User: How does this minibinder sit on its target, a bacterial DUF402 domain-containing protein?

Target: MKYFEIVEAPEHKYAPRVKNWYGKIDVRDICIKKYPDLPKRELFVIESSEKTIFTDIILFPFLLLSPNVMDVIKMHHERCFYREVILLDQLNGKSELYYLPVFDETEKLLIRNREDLMQEEEVNLKKEIFWIRDSFKRHTIISLELAESLLWREITGLGIKEVKLYTN

Starting binder: MRYSFTATIYQMKENGEPKFIVVVDVRSDDGEEEVNPVFEVYSDGSVKKFPPIPILRGSSSALRELDSFLDDVIAFLRRVLEKRRR

Advisor: Structures and outcomes here are computed predictions, not measurements. The binder's first strand pairs its backbone with target Leu158, Ile160 and Glu162. Its helix lays Phe76, Val80, Lys83 and Arg84 against the target helix bearing Glu148, Leu151 and Trp152. Each step is compared with its parent, the best design so far.

User: Is predicted binding lost with the binder replacement p.Pro18Leu?

Advisor: Yes, it declines. Proline, in the second strand, rests against target Glu154. Leucine gives that up and only grazes target Leu151, while the binder's helix also sheds contacts.

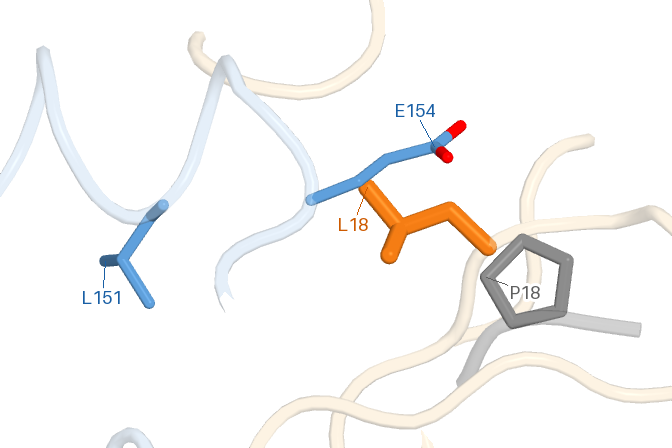
Binder p.Pro18Leu is shown with the old side chain gray, the new one orange, and target Leu151 and Glu154 blue. These views use one predicted model apiece and draw its polar contacts as dashes; a bond that most other predictions lack is treated as absent in the text.

User: Does p.Arg84Asn weaken or strengthen the modelled association?

Advisor: It weakens it greatly. Arginine lies against target Trp152 and Glu154 and hydrogen-bonds to the backbone of Leu151 and Trp152. Asparagine, probably too short to do likewise, leaves the binder without a reliable placement.

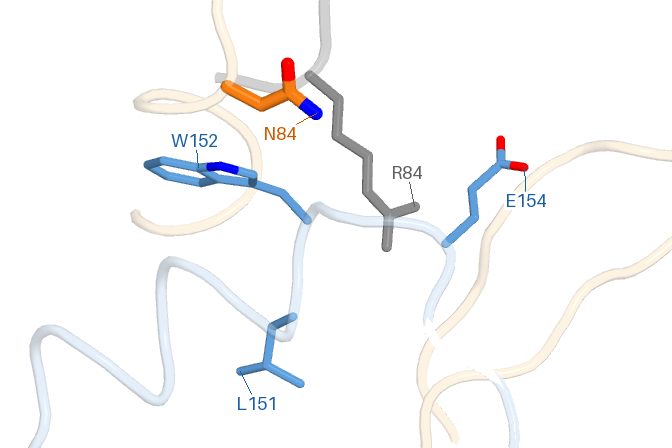
Binder p.Arg84Asn appears with target Leu151, Trp152 and Glu154.

User: Does p.Arg84Met enhance predicted affinity over the parent?

Advisor: No, it diminishes it. Methionine still meets target Trp152 and Glu154 but cannot donate arginine's hydrogen bonds. Binder Gln11 also loses its bonds to the target backbone.

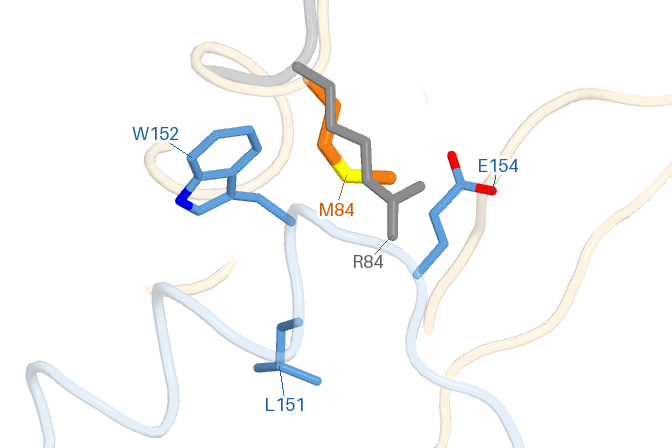
Binder p.Arg84Met appears with target Leu151, Trp152 and Glu154.

User: Is computed binding lost with p.Tyr10Gln plus p.Lys83Asn?

Advisor: Yes, it declines. In the first strand, glutamine trades tyrosine's contact with target Gly159 for a hydrogen bond to the Glu8 backbone. Asparagine still touches target Trp152 but lacks lysine's salt bridge to Glu148. Either replacement could be responsible.

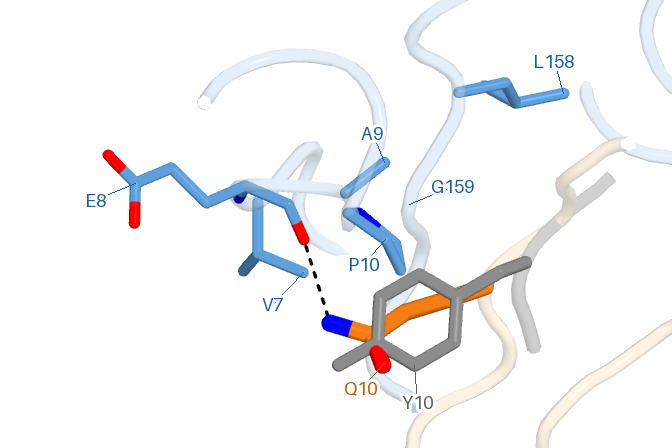
Binder p.Tyr10Gln appears with target Glu8, Ala9, Pro10 and Gly159.

User: Does p.Val80Thr weaken or strengthen the predicted association?

Advisor: It weakens it sharply. Valine nestles against target Leu151 and Trp152, whereas threonine yields no dependable complex. Their sizes are similar, so this greasy patch probably disfavors the hydroxyl.

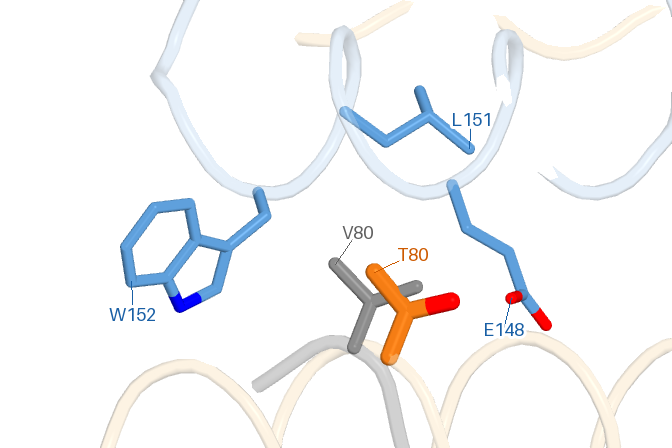
Binder p.Val80Thr appears with target Glu148, Leu151 and Trp152.

User: Does p.Val80Glu enhance expected affinity?

Advisor: No, it greatly diminishes it, and the binder's placement is again uncertain. Burying a charge against target Leu151 and Trp152, near acidic Glu148, is likely costly.

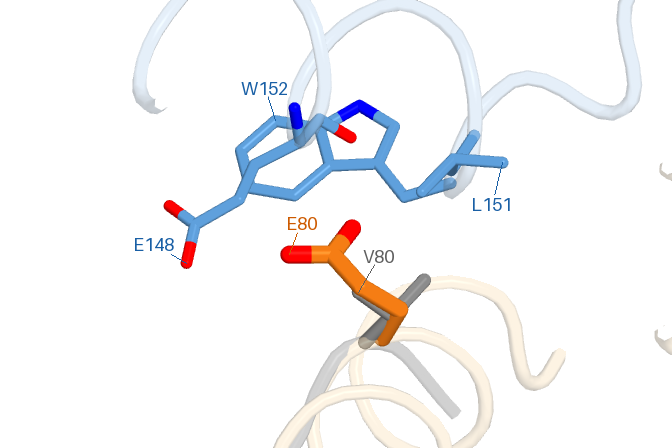
Binder p.Val80Glu, laid onto the earlier pose, appears with target Glu148, Leu151 and Trp152.

User: Is predicted binding lost with p.Ala7Gln?

Advisor: No, it improves, and this becomes the parent. Alanine, in the first strand, offers only backbone pairing with target Glu162. Glutamine keeps that, adds side-chain hydrogen bonding to Glu162 and reaches target Phe4, apparently outweighing binder Thr6's lost contact with target Lys161.

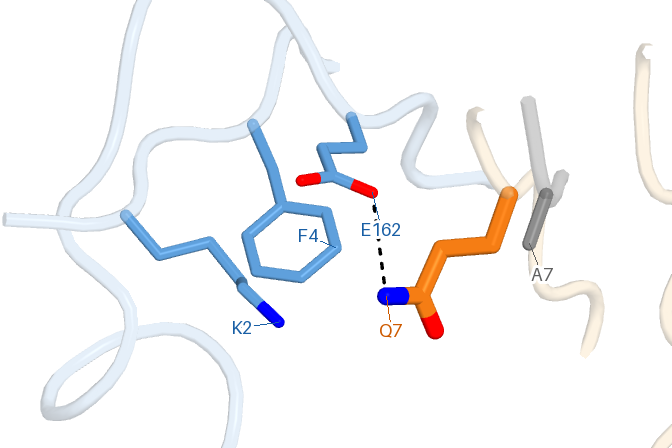
Binder p.Ala7Gln appears with target Lys2, Phe4 and Glu162.

User: Does p.Arg84Leu weaken or strengthen the computed association?

Advisor: It weakens it greatly. Leucine still touches target Trp152 and Glu154, but forfeits the hydrogen bonds to the target backbone and the Glu154 salt bridge that arginine makes in this parent.

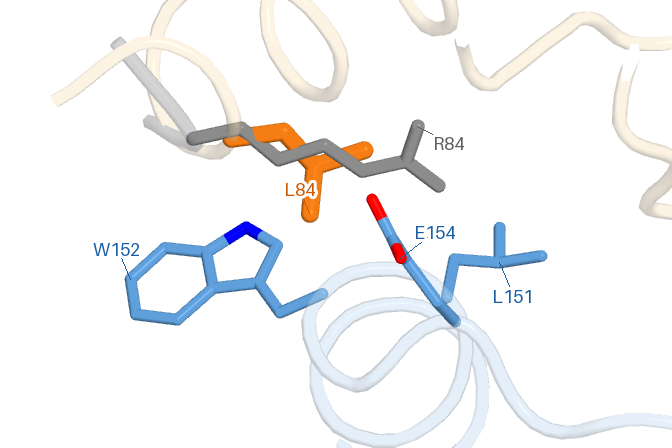
Binder p.Arg84Leu appears with target Leu151, Trp152 and Glu154.

User: Does p.Arg84Tyr enhance modelled affinity?

Advisor: No, it diminishes it steeply. The ring covers target Trp152 and Glu154 without reproducing arginine's polar bonds, suggesting that bulk alone is insufficient.

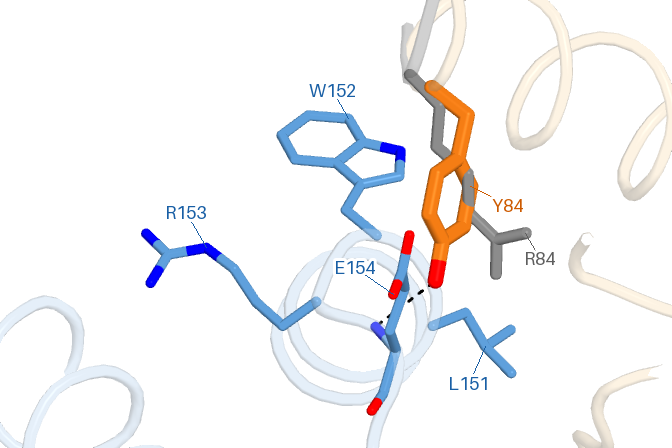
Binder p.Arg84Tyr appears with target Leu151, Trp152, Arg153 and Glu154.

User: Is expected binding lost with p.Ile9Lys?

Advisor: Yes, it declines severely. Isoleucine, in the first strand, meets target Ile160 through both backbone and side chain. Lysine gives no trustworthy arrangement, plausibly because it brings charge into a hydrophobic seam.

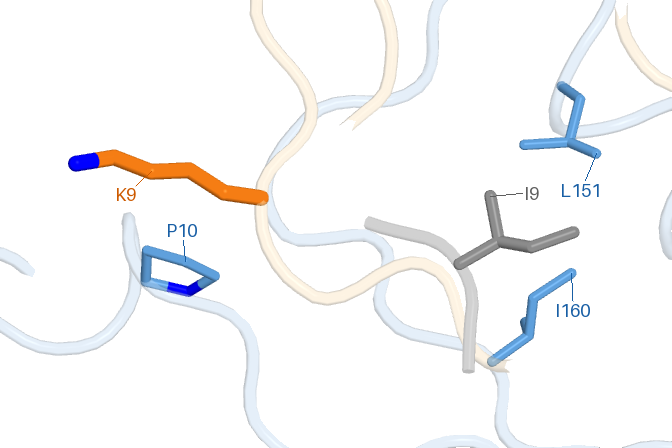
Binder p.Ile9Lys, laid onto the earlier pose, appears with target Pro10, Leu151 and Ile160.

User: Do p.Pro18Gln and p.Lys19Arg together weaken or strengthen the predicted association?

Advisor: They strengthen it, and both carry forward. Proline only brushes target Glu154 in the parent, while glutamine lies against it and donates a hydrogen bond. Neither residue at binder position 19 steadily touches the target, and binder Met12 gains contact with target Pro10. Glutamine's bond may help, but neither replacement is tested alone.

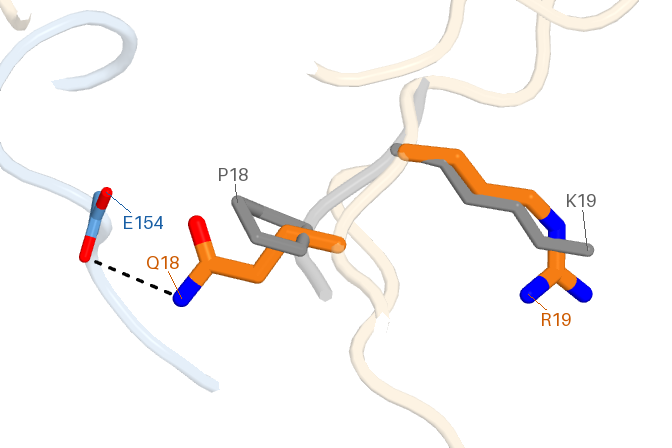
Binder p.Pro18Gln and p.Lys19Arg appear with target Glu154.

User: Does p.Met12Glu enhance computed affinity?

Advisor: No, it is comparable, so the parent stays. This first-strand position loses contact with target Pro10, and binder Arg84 loses its salt bridge to target Glu154, suggesting that neither interaction is essential.

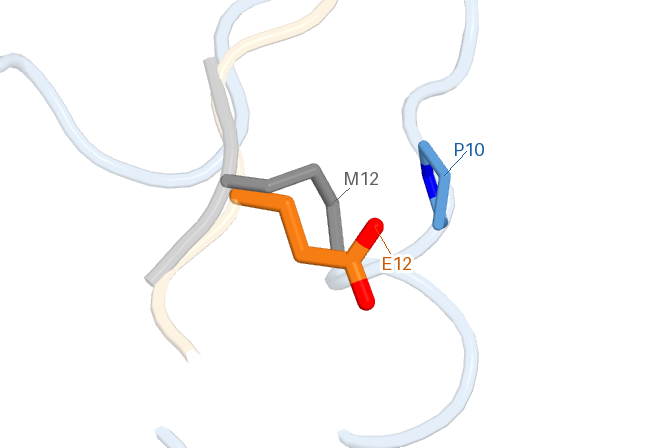
Binder p.Met12Glu appears with target Pro10.

User: Is modelled binding lost with p.Ile53Pro?

Advisor: No, it improves, making this the parent. Neither side chain at this loop position steadily touches the target. Binder Thr6 regains target Lys161, while Gln18 and the Gln7 backbone lose hydrogen bonds to target Glu154 and the Glu162 side chain, respectively. Proline might stiffen the loop, but the contacts don't explain the gain.

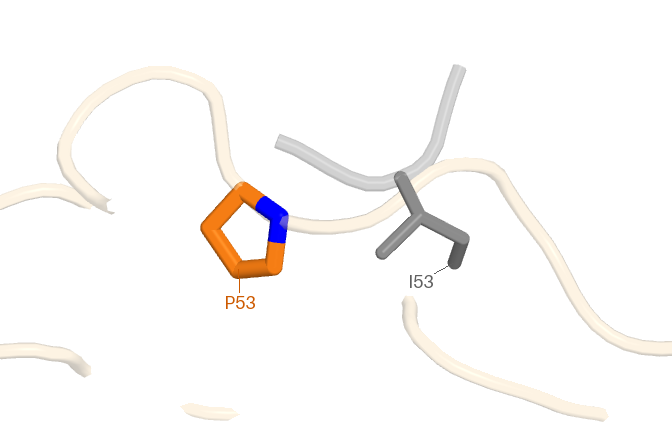
Binder p.Ile53Pro is shown with the old binder laid onto the new pose and no target residue close enough to draw.

User: Does p.Asp29Glu weaken or strengthen the expected association?

Advisor: It does neither, and the parent stays. This loop aspartate merely skims target Arg114, and glutamate keeps the charge without making steady contact. Binder Gln18 recovers its hydrogen bond to target Glu154, with no evident benefit.

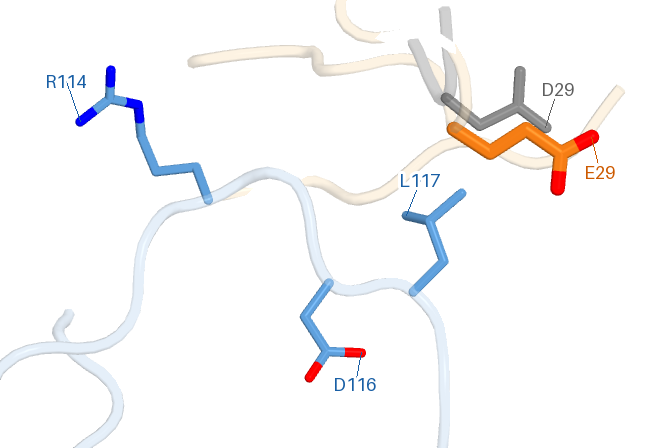
Binder p.Asp29Glu appears with target Arg114, Asp116 and Leu117.

User: Do p.Gln7Leu and p.Met12Phe together enhance predicted affinity?

Advisor: No, they greatly diminish it. Leucine keeps the backbone pairing but loses glutamine's side-chain contacts with target Phe4 and Glu162. Phenylalanine touches target Pro10 and Glu11, as methionine does. The visible losses lie at position 7, though the replacements' effects aren't separated.

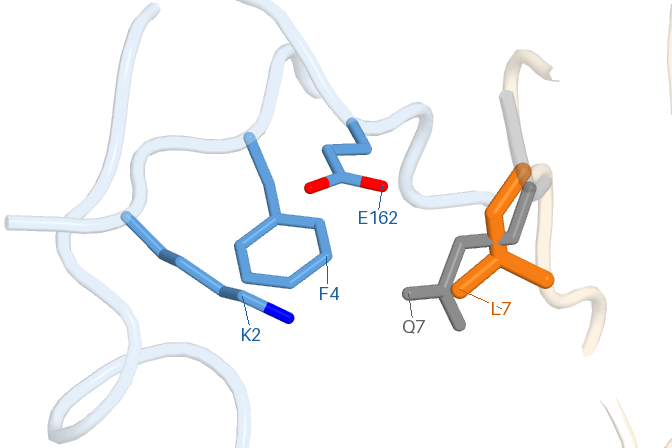
Binder p.Gln7Leu appears with target Lys2, Phe4 and Glu162.

User: Is computed binding lost with p.Gln7Asp?

Advisor: Yes, it declines sharply. Aspartate gains a salt bridge to target Lys2, but leaves Phe4 and puts negative charge beside Glu162. Repulsion where glutamine offers a hydrogen bond probably outweighs the new bridge.

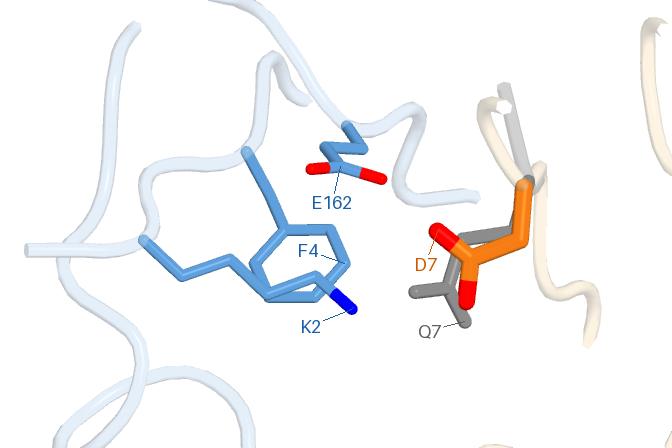
Binder p.Gln7Asp appears with target Lys2, Phe4 and Glu162.

User: Do p.Gln7Pro and p.Arg84Leu together weaken or strengthen the modelled association?

Advisor: They weaken it greatly. Proline loses target Phe4 and the side-chain hydrogen bond to Glu162. Leucine loses target Glu154 and arginine's bonds to the backbone. Since p.Arg84Leu alone is already very damaging, proline's share is unclear.

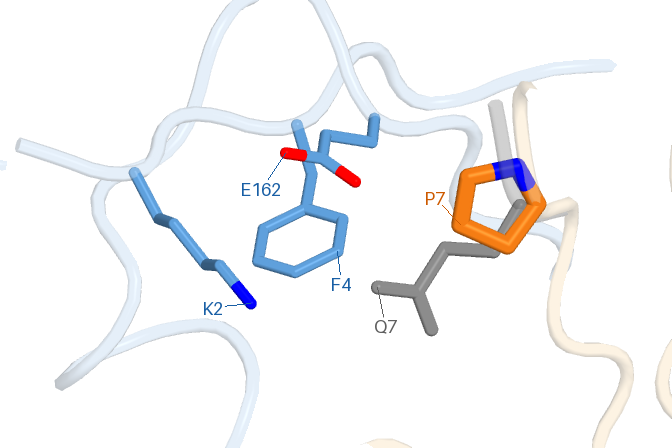
Binder p.Gln7Pro appears with target Lys2, Phe4 and Glu162.

User: Does p.Gln7Ile enhance predicted affinity over the parent?

Advisor: No, it diminishes it. Isoleucine retains only the backbone pairing with target Glu162, suggesting that glutamine's reach and amide matter more than hydrophobic bulk.

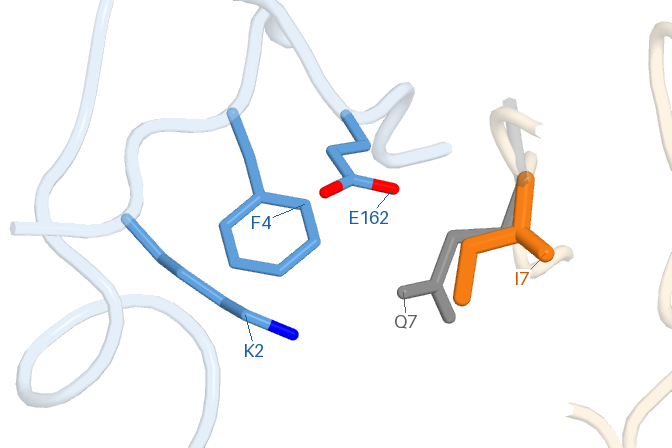
Binder p.Gln7Ile appears with target Lys2, Phe4 and Glu162.

User: Which design is best overall?

Advisor: The one carrying p.Ala7Gln, p.Pro18Gln, p.Lys19Arg and p.Ile53Pro. Its predicted binding is far better than the starting design's, and its interface is modelled with confidence.

Final binder: MRYSFTQTIYQMKENGEQRFIVVVDVRSDDGEEEVNPVFEVYSDGSVKKFPPPPILRGSSSALRELDSFLDDVIAFLRRVLEKRRR

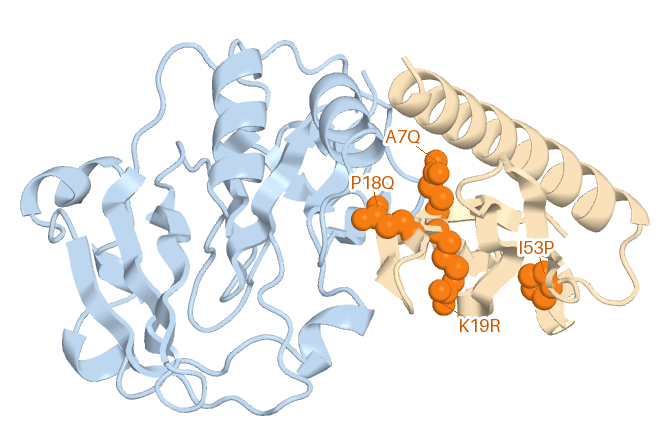
The final complex shows the target pale blue, the binder pale orange, and side chains that differ from the start as orange spheres.

User: What does this target want from a binder?

Advisor: The predictions favor a strand paired along target Leu158 to Glu162. On it, binder Gln7 offers a long, neutral hydrogen-bond donor that reaches target Phe4 and Glu162, and Ile9 sets a hydrophobic side chain against target Ile160.

On the binder's helix, they favor nonpolar Val80 against target Leu151 and Trp152, with Arg84 donating hydrogen bonds to those residues' backbone. Binder Tyr10 and Lys83 are worth keeping, though tested only jointly, while Gln11, Phe20 and Phe76 make contacts whose importance is untested. Gln18 with Arg19 is also favored, as is Pro53 in the loop.

The predictions argue against polarity at binder position 80, lysine at 9, leucine at 18, acidic or purely hydrophobic side chains at 7, and trading Arg84's hydrogen bonds for packing alone.